The starting design is a nanobody set against the small ribosomal subunit protein uS19c from Glomeromycetes.

Target: MSRSLKKPLFINEKLLKKIEKVNQEGGKKAFKTWARSSVISPEMIGHTLLIHNGKKFLSRQITQDMVGHKLGEFAPTRQIGTHANE

Starting nanobody: QVQLVESGGGLVQAGGSLRLSCAASGFGDRILFMAWYRQAPGKEREWVAAIIKSSGSTRYADSVKGRFTISRDNAKNTVYLQMNSLKPEDTAVYYCNVLARVGDYRGRLYWGQGTQVTVSA

Predicted complex (target, then binder):
Amino acid sequence: MSRSLKKPLFINEKLLKKIEKVNQEGGKKAFKTWARSSVISPEMIGHTLLIHNGKKFLSRQITQDMVGHKLGEFAPTRQIGTHANE
Amino acid sequence: QVQLVESGGGLVQAGGSLRLSCAASGFGDRILFMAWYRQAPGKEREWVAAIIKSSGSTRYADSVKGRFTISRDNAKNTVYLQMNSLKPEDTAVYYCNVLARVGDYRGRLYWGQGTQVTVSA
Repeated sequence: MSRSLKKPLFINEKLLKKIEKVNQEGGKKAFKTWARSSVISPEMIGHTLLIHNGKKFLSRQITQDMVGHKLGEFAPTRQIGTHANE
Repeated sequence: QVQLVESGGGLVQAGGSLRLSCAASGFGDRILFMAWYRQAPGKEREWVAAIIKSSGSTRYADSVKGRFTISRDNAKNTVYLQMNSLKPEDTAVYYCNVLARVGDYRGRLYWGQGTQVTVSA
């Protein structure tokens, strides 16, 4: 049979509701998220997310090039140096 | 091959209505969500509305809430934007946008060619 995905790709709806709330507050205030497996959607562009990597939150501003990837790709579990990009 | 085809644009007087359609072909079951964006002359492209394919959950920009409704055909990869109480500031090229799965690991954005909506005073 054809190779199947281990998990279907999805967009986390709680994350989208948080994006909407931040937009309603008139800014792009950074916020924490644990939703590492969510696909990045275009609504998230320009927002700064603090993405949990298993130990700490790494700050990432979402750009158009990141759309379609998972959030967790930008908060690696064993990387150092992301702190320098505050 | 994949294709996005918008239709339903045109000229309408303020207060009027239009219904935009976007037919998405070639995606099979890979669509994660569908959205409408618009771009007025001299302005940045802005998000208008979106629908998540799996749940049917809808979202709208504040500027169109209560006037626009996004919906989809249950059996097809077609999304609609019903635009009521149109205002001259809704004048723009409206683009269909699809985020669809590519392979095992990620999605990709696809854009249509756009359809012009012009709202006269």

Every structure and outcome here is a computed prediction, untested by experiment. Numbering runs sequentially along each chain, without an antibody scheme.

The binder's F33, L99 and L109 cover a largely nonpolar patch formed by target I11, S41, P42 and V67, with framework Y37 and W47 against target P42 and E43. CDR2 faces the helix bearing E13, L16 and E20, while binder L32 and R101 rest on the target's loop residue L9.

The first mutant pairs R59K in CDR2 with R101T in CDR3, and is predicted to grip the target less firmly than the start. R59 lay against target L16 and formed a salt bridge with E20, while R101 leaned on target L9. Both replacements are shorter, but the model cannot place this mutant reliably, so neither can be singled out.

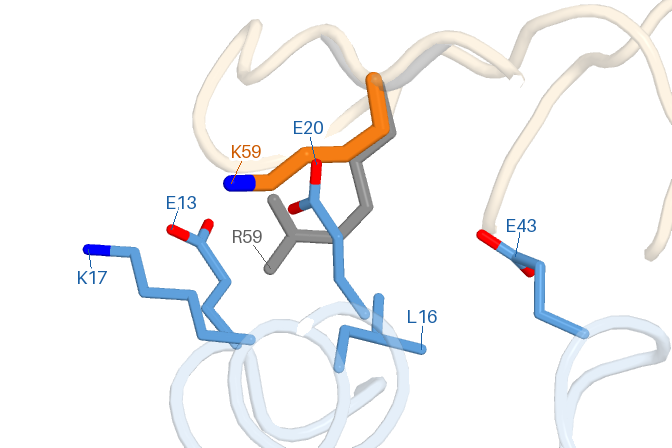
R59K laid onto the earlier pose near target L16 and E20, with the old side chain gray, the new one orange and target residues blue. These views use one predicted model apiece and draw its polar contacts as dashes; the description keeps to bonds found in a majority of the models.

S55N with L99V behaves in the model as a severely compromised binder. S55 in CDR2 hydrogen-bonded to target E13, and L99 in CDR3 touched target I11 and S41. Valine may fall short of that patch, though with two swaps and no dependable pose this is conjecture.

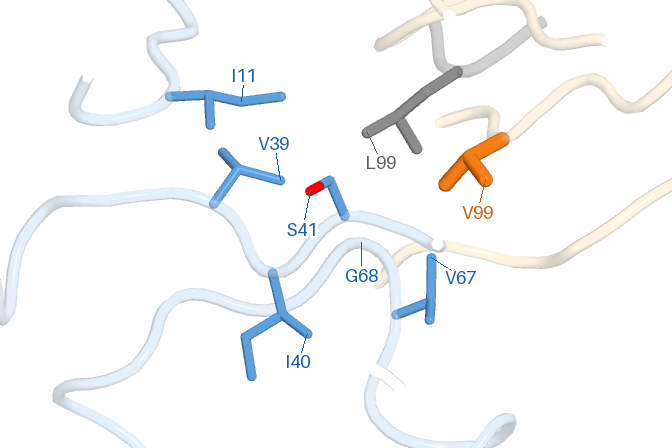
L99V beside target I11, S41 and V67.

From what the model says, L109Y likely diminishes binding. This CDR3 leucine sat against target P42 and V67. The mutant's placement is uncertain, but a large aromatic ring may fit poorly there.

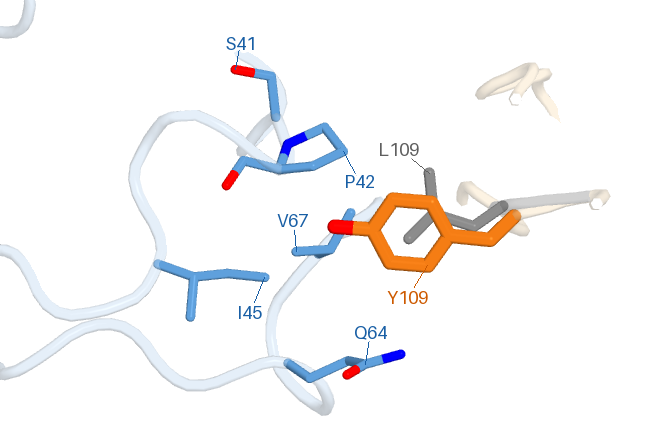
L109Y laid onto the earlier pose, near target P42 and V67.

I52H with K53S, both in CDR2, yields a firmer predicted grip and becomes the best design so far. Isoleucine touched target E13 and L16; histidine keeps L16, reaches I11 and hydrogen-bonds to E43. Binder F33 also picks up target V67, and L99 picks up G68. Position 53 makes no lasting contact either way, so a ring offering both packing and a polar bond is the tempting explanation, although the swaps are not separated.

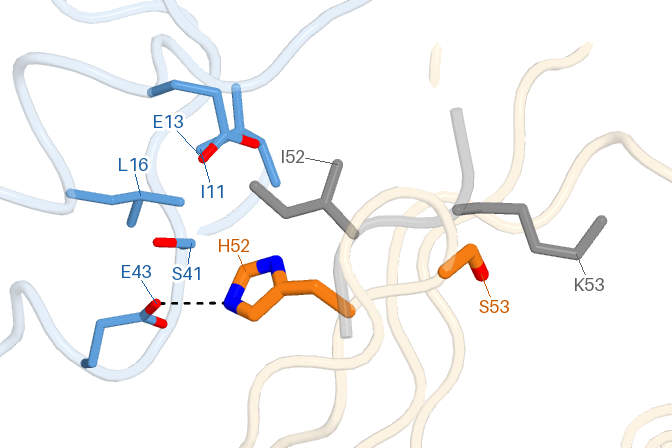
I52H and K53S with target I11, L16 and E43.

L109G is modelled as a much poorer binder than that new best. Glycine removes the side chain that covered target V67, and no trustworthy pose remains, suggesting that this nonpolar contact matters.

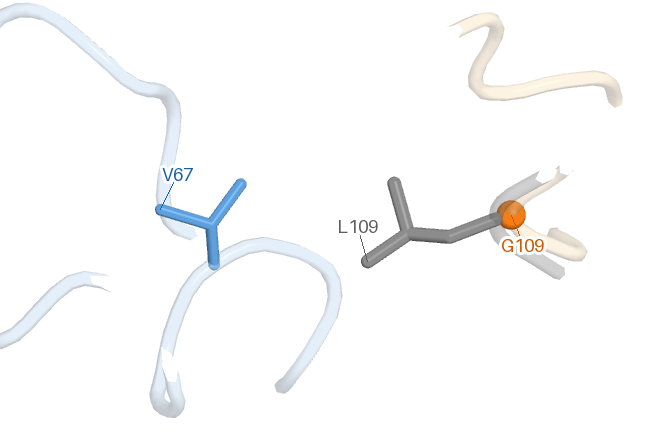
L109G laid onto the earlier pose, beside target V67.

S55G with L109R likely weakens binding, according to the model. Glycine gives up what is now only a glancing contact with target E13. Arginine still reaches target V67, and binder D104 gains a backbone hydrogen bond to target L9, but a charged side chain may be a poor partner for valine.

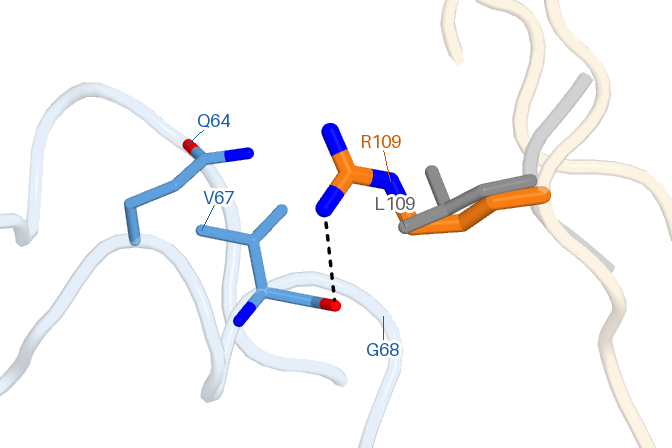
L109R near target Q64, V67 and G68.

R106I in CDR3 gives a far looser predicted grip. The arginine only grazed target L9, and the mutant has no reliable placement, so the contacts do not explain so large a loss.

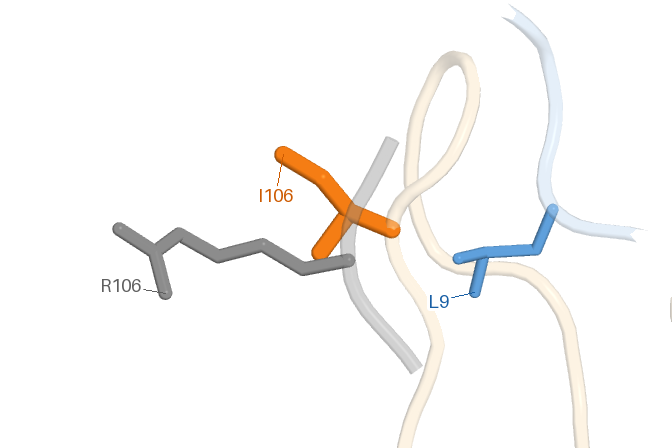
R106I laid onto the earlier pose, near target L9.

A50F with R59H, both in CDR2, comes out as a weaker binder in the model. Phenylalanine reaches target P42, where alanine had no steady partner. Histidine, however, trades R59's salt bridge with target E20 for a hydrogen bond, and binder H52 loses its bond to target E43. The added packing apparently fails to repay the polar losses.

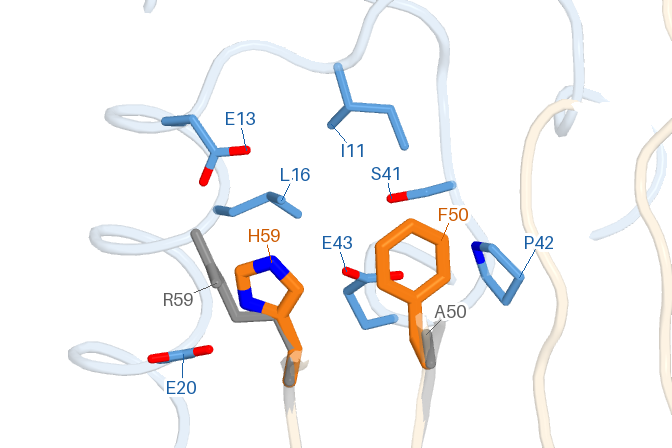
R59H and A50F near target E20, P42 and E43, with the old binder laid onto the new pose.

S55G alone likely leaves binding about the same, by the model's account, and is not kept. The serine's faint touch on target E13 seems dispensable here, which points to L109R as the liability in the earlier pair.

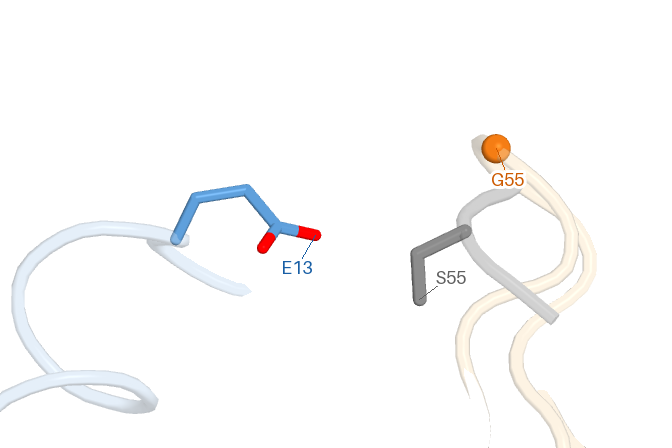
S55G beside target E13.

L32I in CDR1 with G107W in CDR3 is predicted to hold the target far less firmly. L32 rested on target L9, and G107 just brushed it. Tryptophan may need more room than the glycine site offers, but without a credible pose the blame cannot be divided.

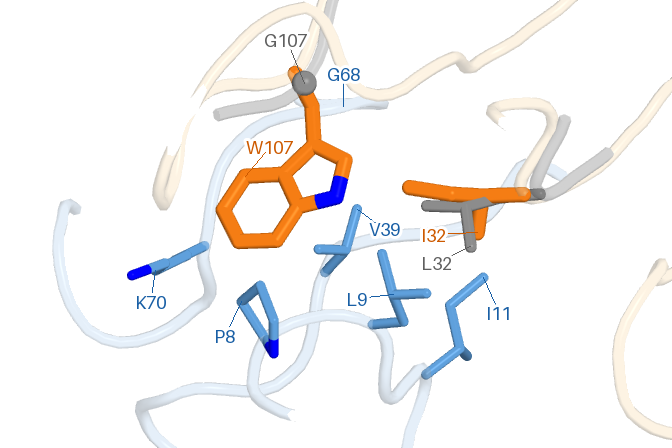
G107W and L32I near target L9, G68 and K70.

A50D with S55R behaves as a badly impaired binder in the prediction, with no settled pose. A50 had no steady contact and S55 only skimmed target E13. Since phenylalanine at 50 reached target P42, aspartate might put a charge near nonpolar surface, though the arginine could equally be responsible.

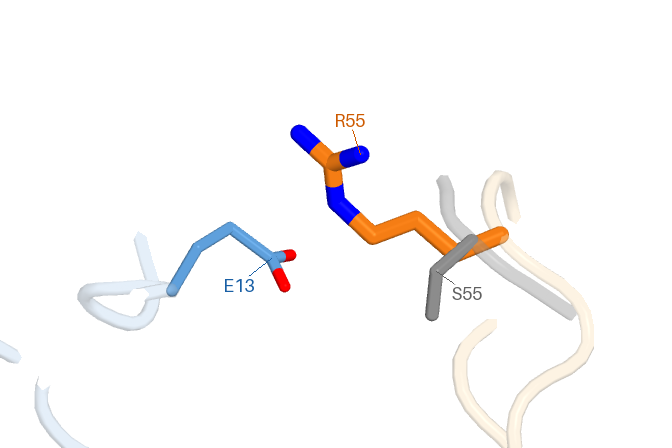
S55R laid onto the earlier pose, beside target E13.

The model suggests that S55T reduces binding. Threonine loses the light contact with target E13, and binder R59 loses its salt bridge to target E20. Because glycine was tolerated, I suspect the branched side chain disturbs CDR2.

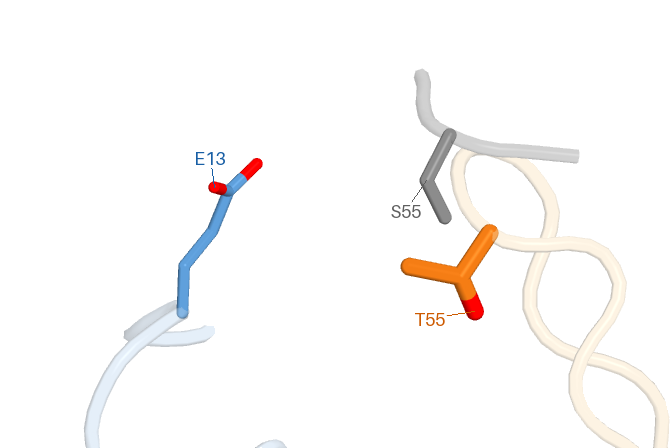
S55T beside target E13.

R101E yields a much firmer predicted grip and becomes the best design so far. Arginine only grazed target P8 and L9. Glutamate lies against L9 and hydrogen-bonds to its backbone, and binder R30 in CDR1 gains a bond to that backbone too. A carboxylate can accept a bond from a backbone NH, as arginine cannot, and may also be more welcome near the target's K6 and K7.

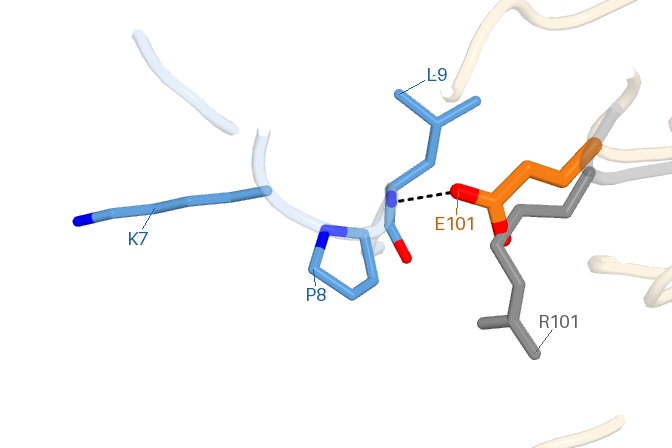
R101E with target K7, P8 and L9.

R30K, L32R and G107I together make a far weaker binder in the model, with no convincing placement. They alter R30's bond to the target L9 backbone, put a charge where L32 met target L9 and I11, and add bulk where G107 brushed L9. Any of these could be costly.

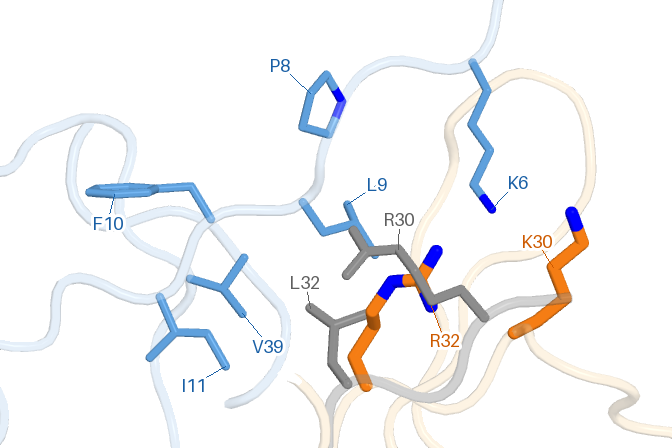
L32R and R30K near target L9 and I11.

L32T, S55R and E101D are expected to diminish binding greatly. Threonine still touches target L9 and I11, and R55 replaces serine's current hydrogen bond to target E13 with salt bridges to E13 and E20. The shorter aspartate touches L9 but misses its backbone, as R30 now does. The pose shifts, and binder Y37 leaves target P42 and Q64. New salt bridges, and added contacts at target I45 and elsewhere, evidently do not compensate.

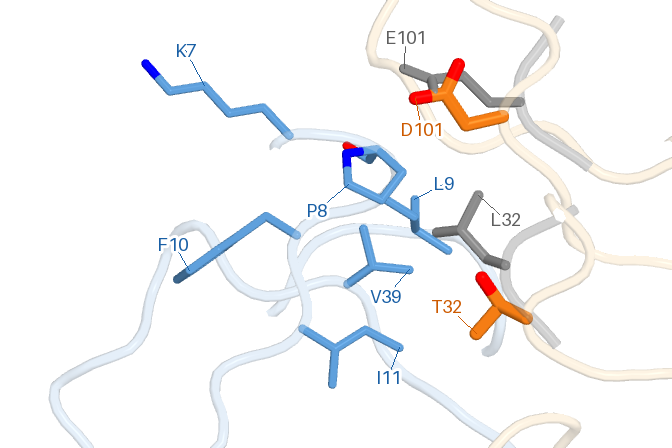
L32T and E101D near target P8, L9 and I11.

H52K with Y105I in CDR3 gives a much looser modelled grip. Lysine keeps target I11 and forms a salt bridge with E13, but abandons L16 and E43. Isoleucine loses the tyrosine's contacts with target K6, K7 and P8. Binder R106 gains a salt bridge to target E73, yet E101 loses its bond to the L9 backbone, plausibly part of the cost.

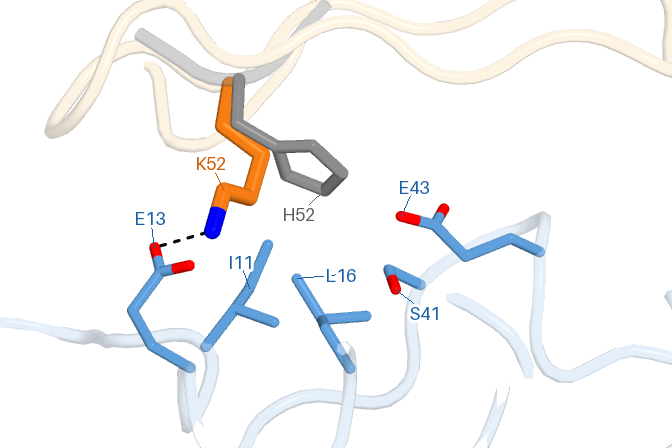
H52K among target I11, E13, L16 and E43.

H52Y, Y105L and G107S combine into a far poorer predicted binder. Tyrosine keeps the histidine's partners and adds a hydrogen bond to target S41, while S107 bonds to the target G68 backbone. But L105 retains only target P8, binder F33 leaves S41, and both R30 and E101 lose the L9 backbone. Again, a slackened hold on that loop may outweigh the gains.

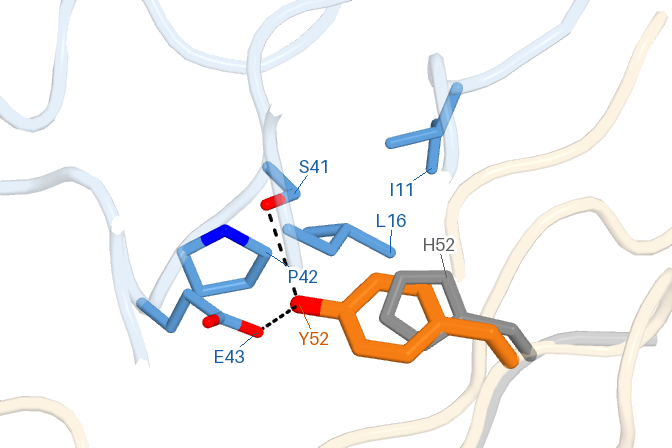
H52Y with target I11, L16, S41 and E43.

From what the model says, F33Y in CDR1 with Y105D and G107S likely enhances binding, and this mutant is kept. Y33 retains target S41, P42 and V67 but lets go of I11. D105 exchanges tyrosine's contacts with target K6, K7 and P8 for a salt bridge to K70, and S107 again bonds to the G68 backbone. Binder S57 gains a bond to target E13 and R59 touches L16. R30 loses the L9 backbone, but E101 keeps it. No swap can take sole credit.

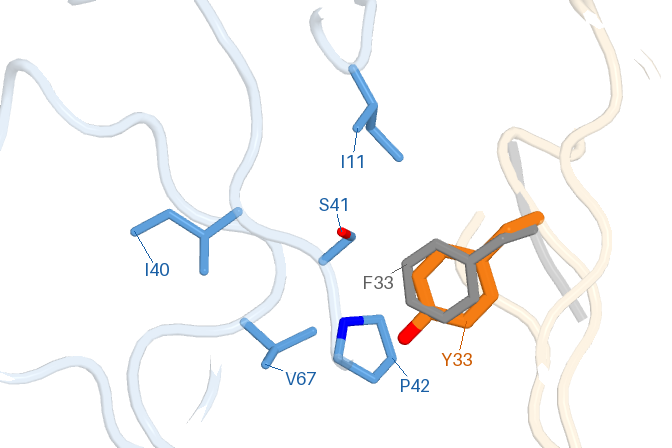
F33Y with target S41, P42 and V67.

That mutant is the best overall, carrying F33Y, I52H, K53S, R101E, Y105D and G107S. Its interface is confidently modelled, and it is predicted to bind far better than the start.

Final nanobody: QVQLVESGGGLVQAGGSLRLSCAASGFGDRILYMAWYRQAPGKEREWVAAIHSSSGSTRYADSVKGRFTISRDNAKNTVYLQMNSLKPEDTAVYYCNVLAEVGDDRSRLYWGQGTQVTVSA

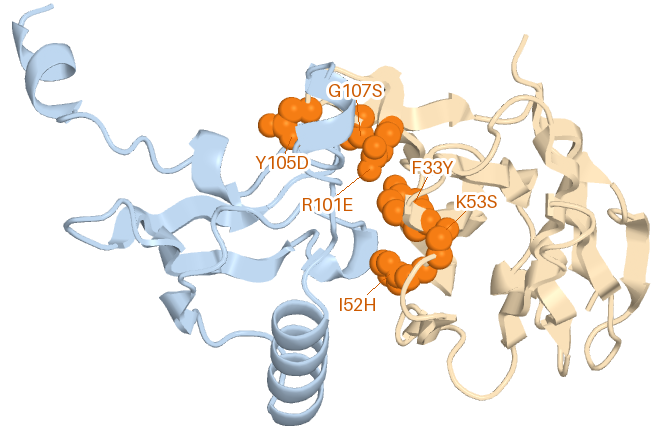
The final complex, with the target pale blue, the binder pale orange and side chains that differ from the start as orange spheres.

For this target, the predictions favor a nonpolar core edged with well-placed polar groups. Binder aromatics at 33, 37 and 47 surround target P42, while leucines at 32, 99 and 109 meet target L9, G68 and V67. At 109, leucine fares better than tyrosine, glycine or, apparently, arginine.

On the target's acidic side, the favored arrangement is binder H52 bonding to E43, R59 pairing with E13 and E20, and serines at 55 and 57 reaching E13. On the basic side, the clearest single gain is binder E101, bonded to the target L9 backbone; every later mutant seen to lose that bond fares much worse. Aspartate at 105, facing target K70, and serine at 107, bonded to the G68 backbone, belong to the best combination, though neither is tested alone.

The predictions argue against threonine at binder 55 and isoleucine at 106 and, less certainly, against bulk at 107. Above all, they discourage buying extra salt bridges at the expense of the hold on target L9.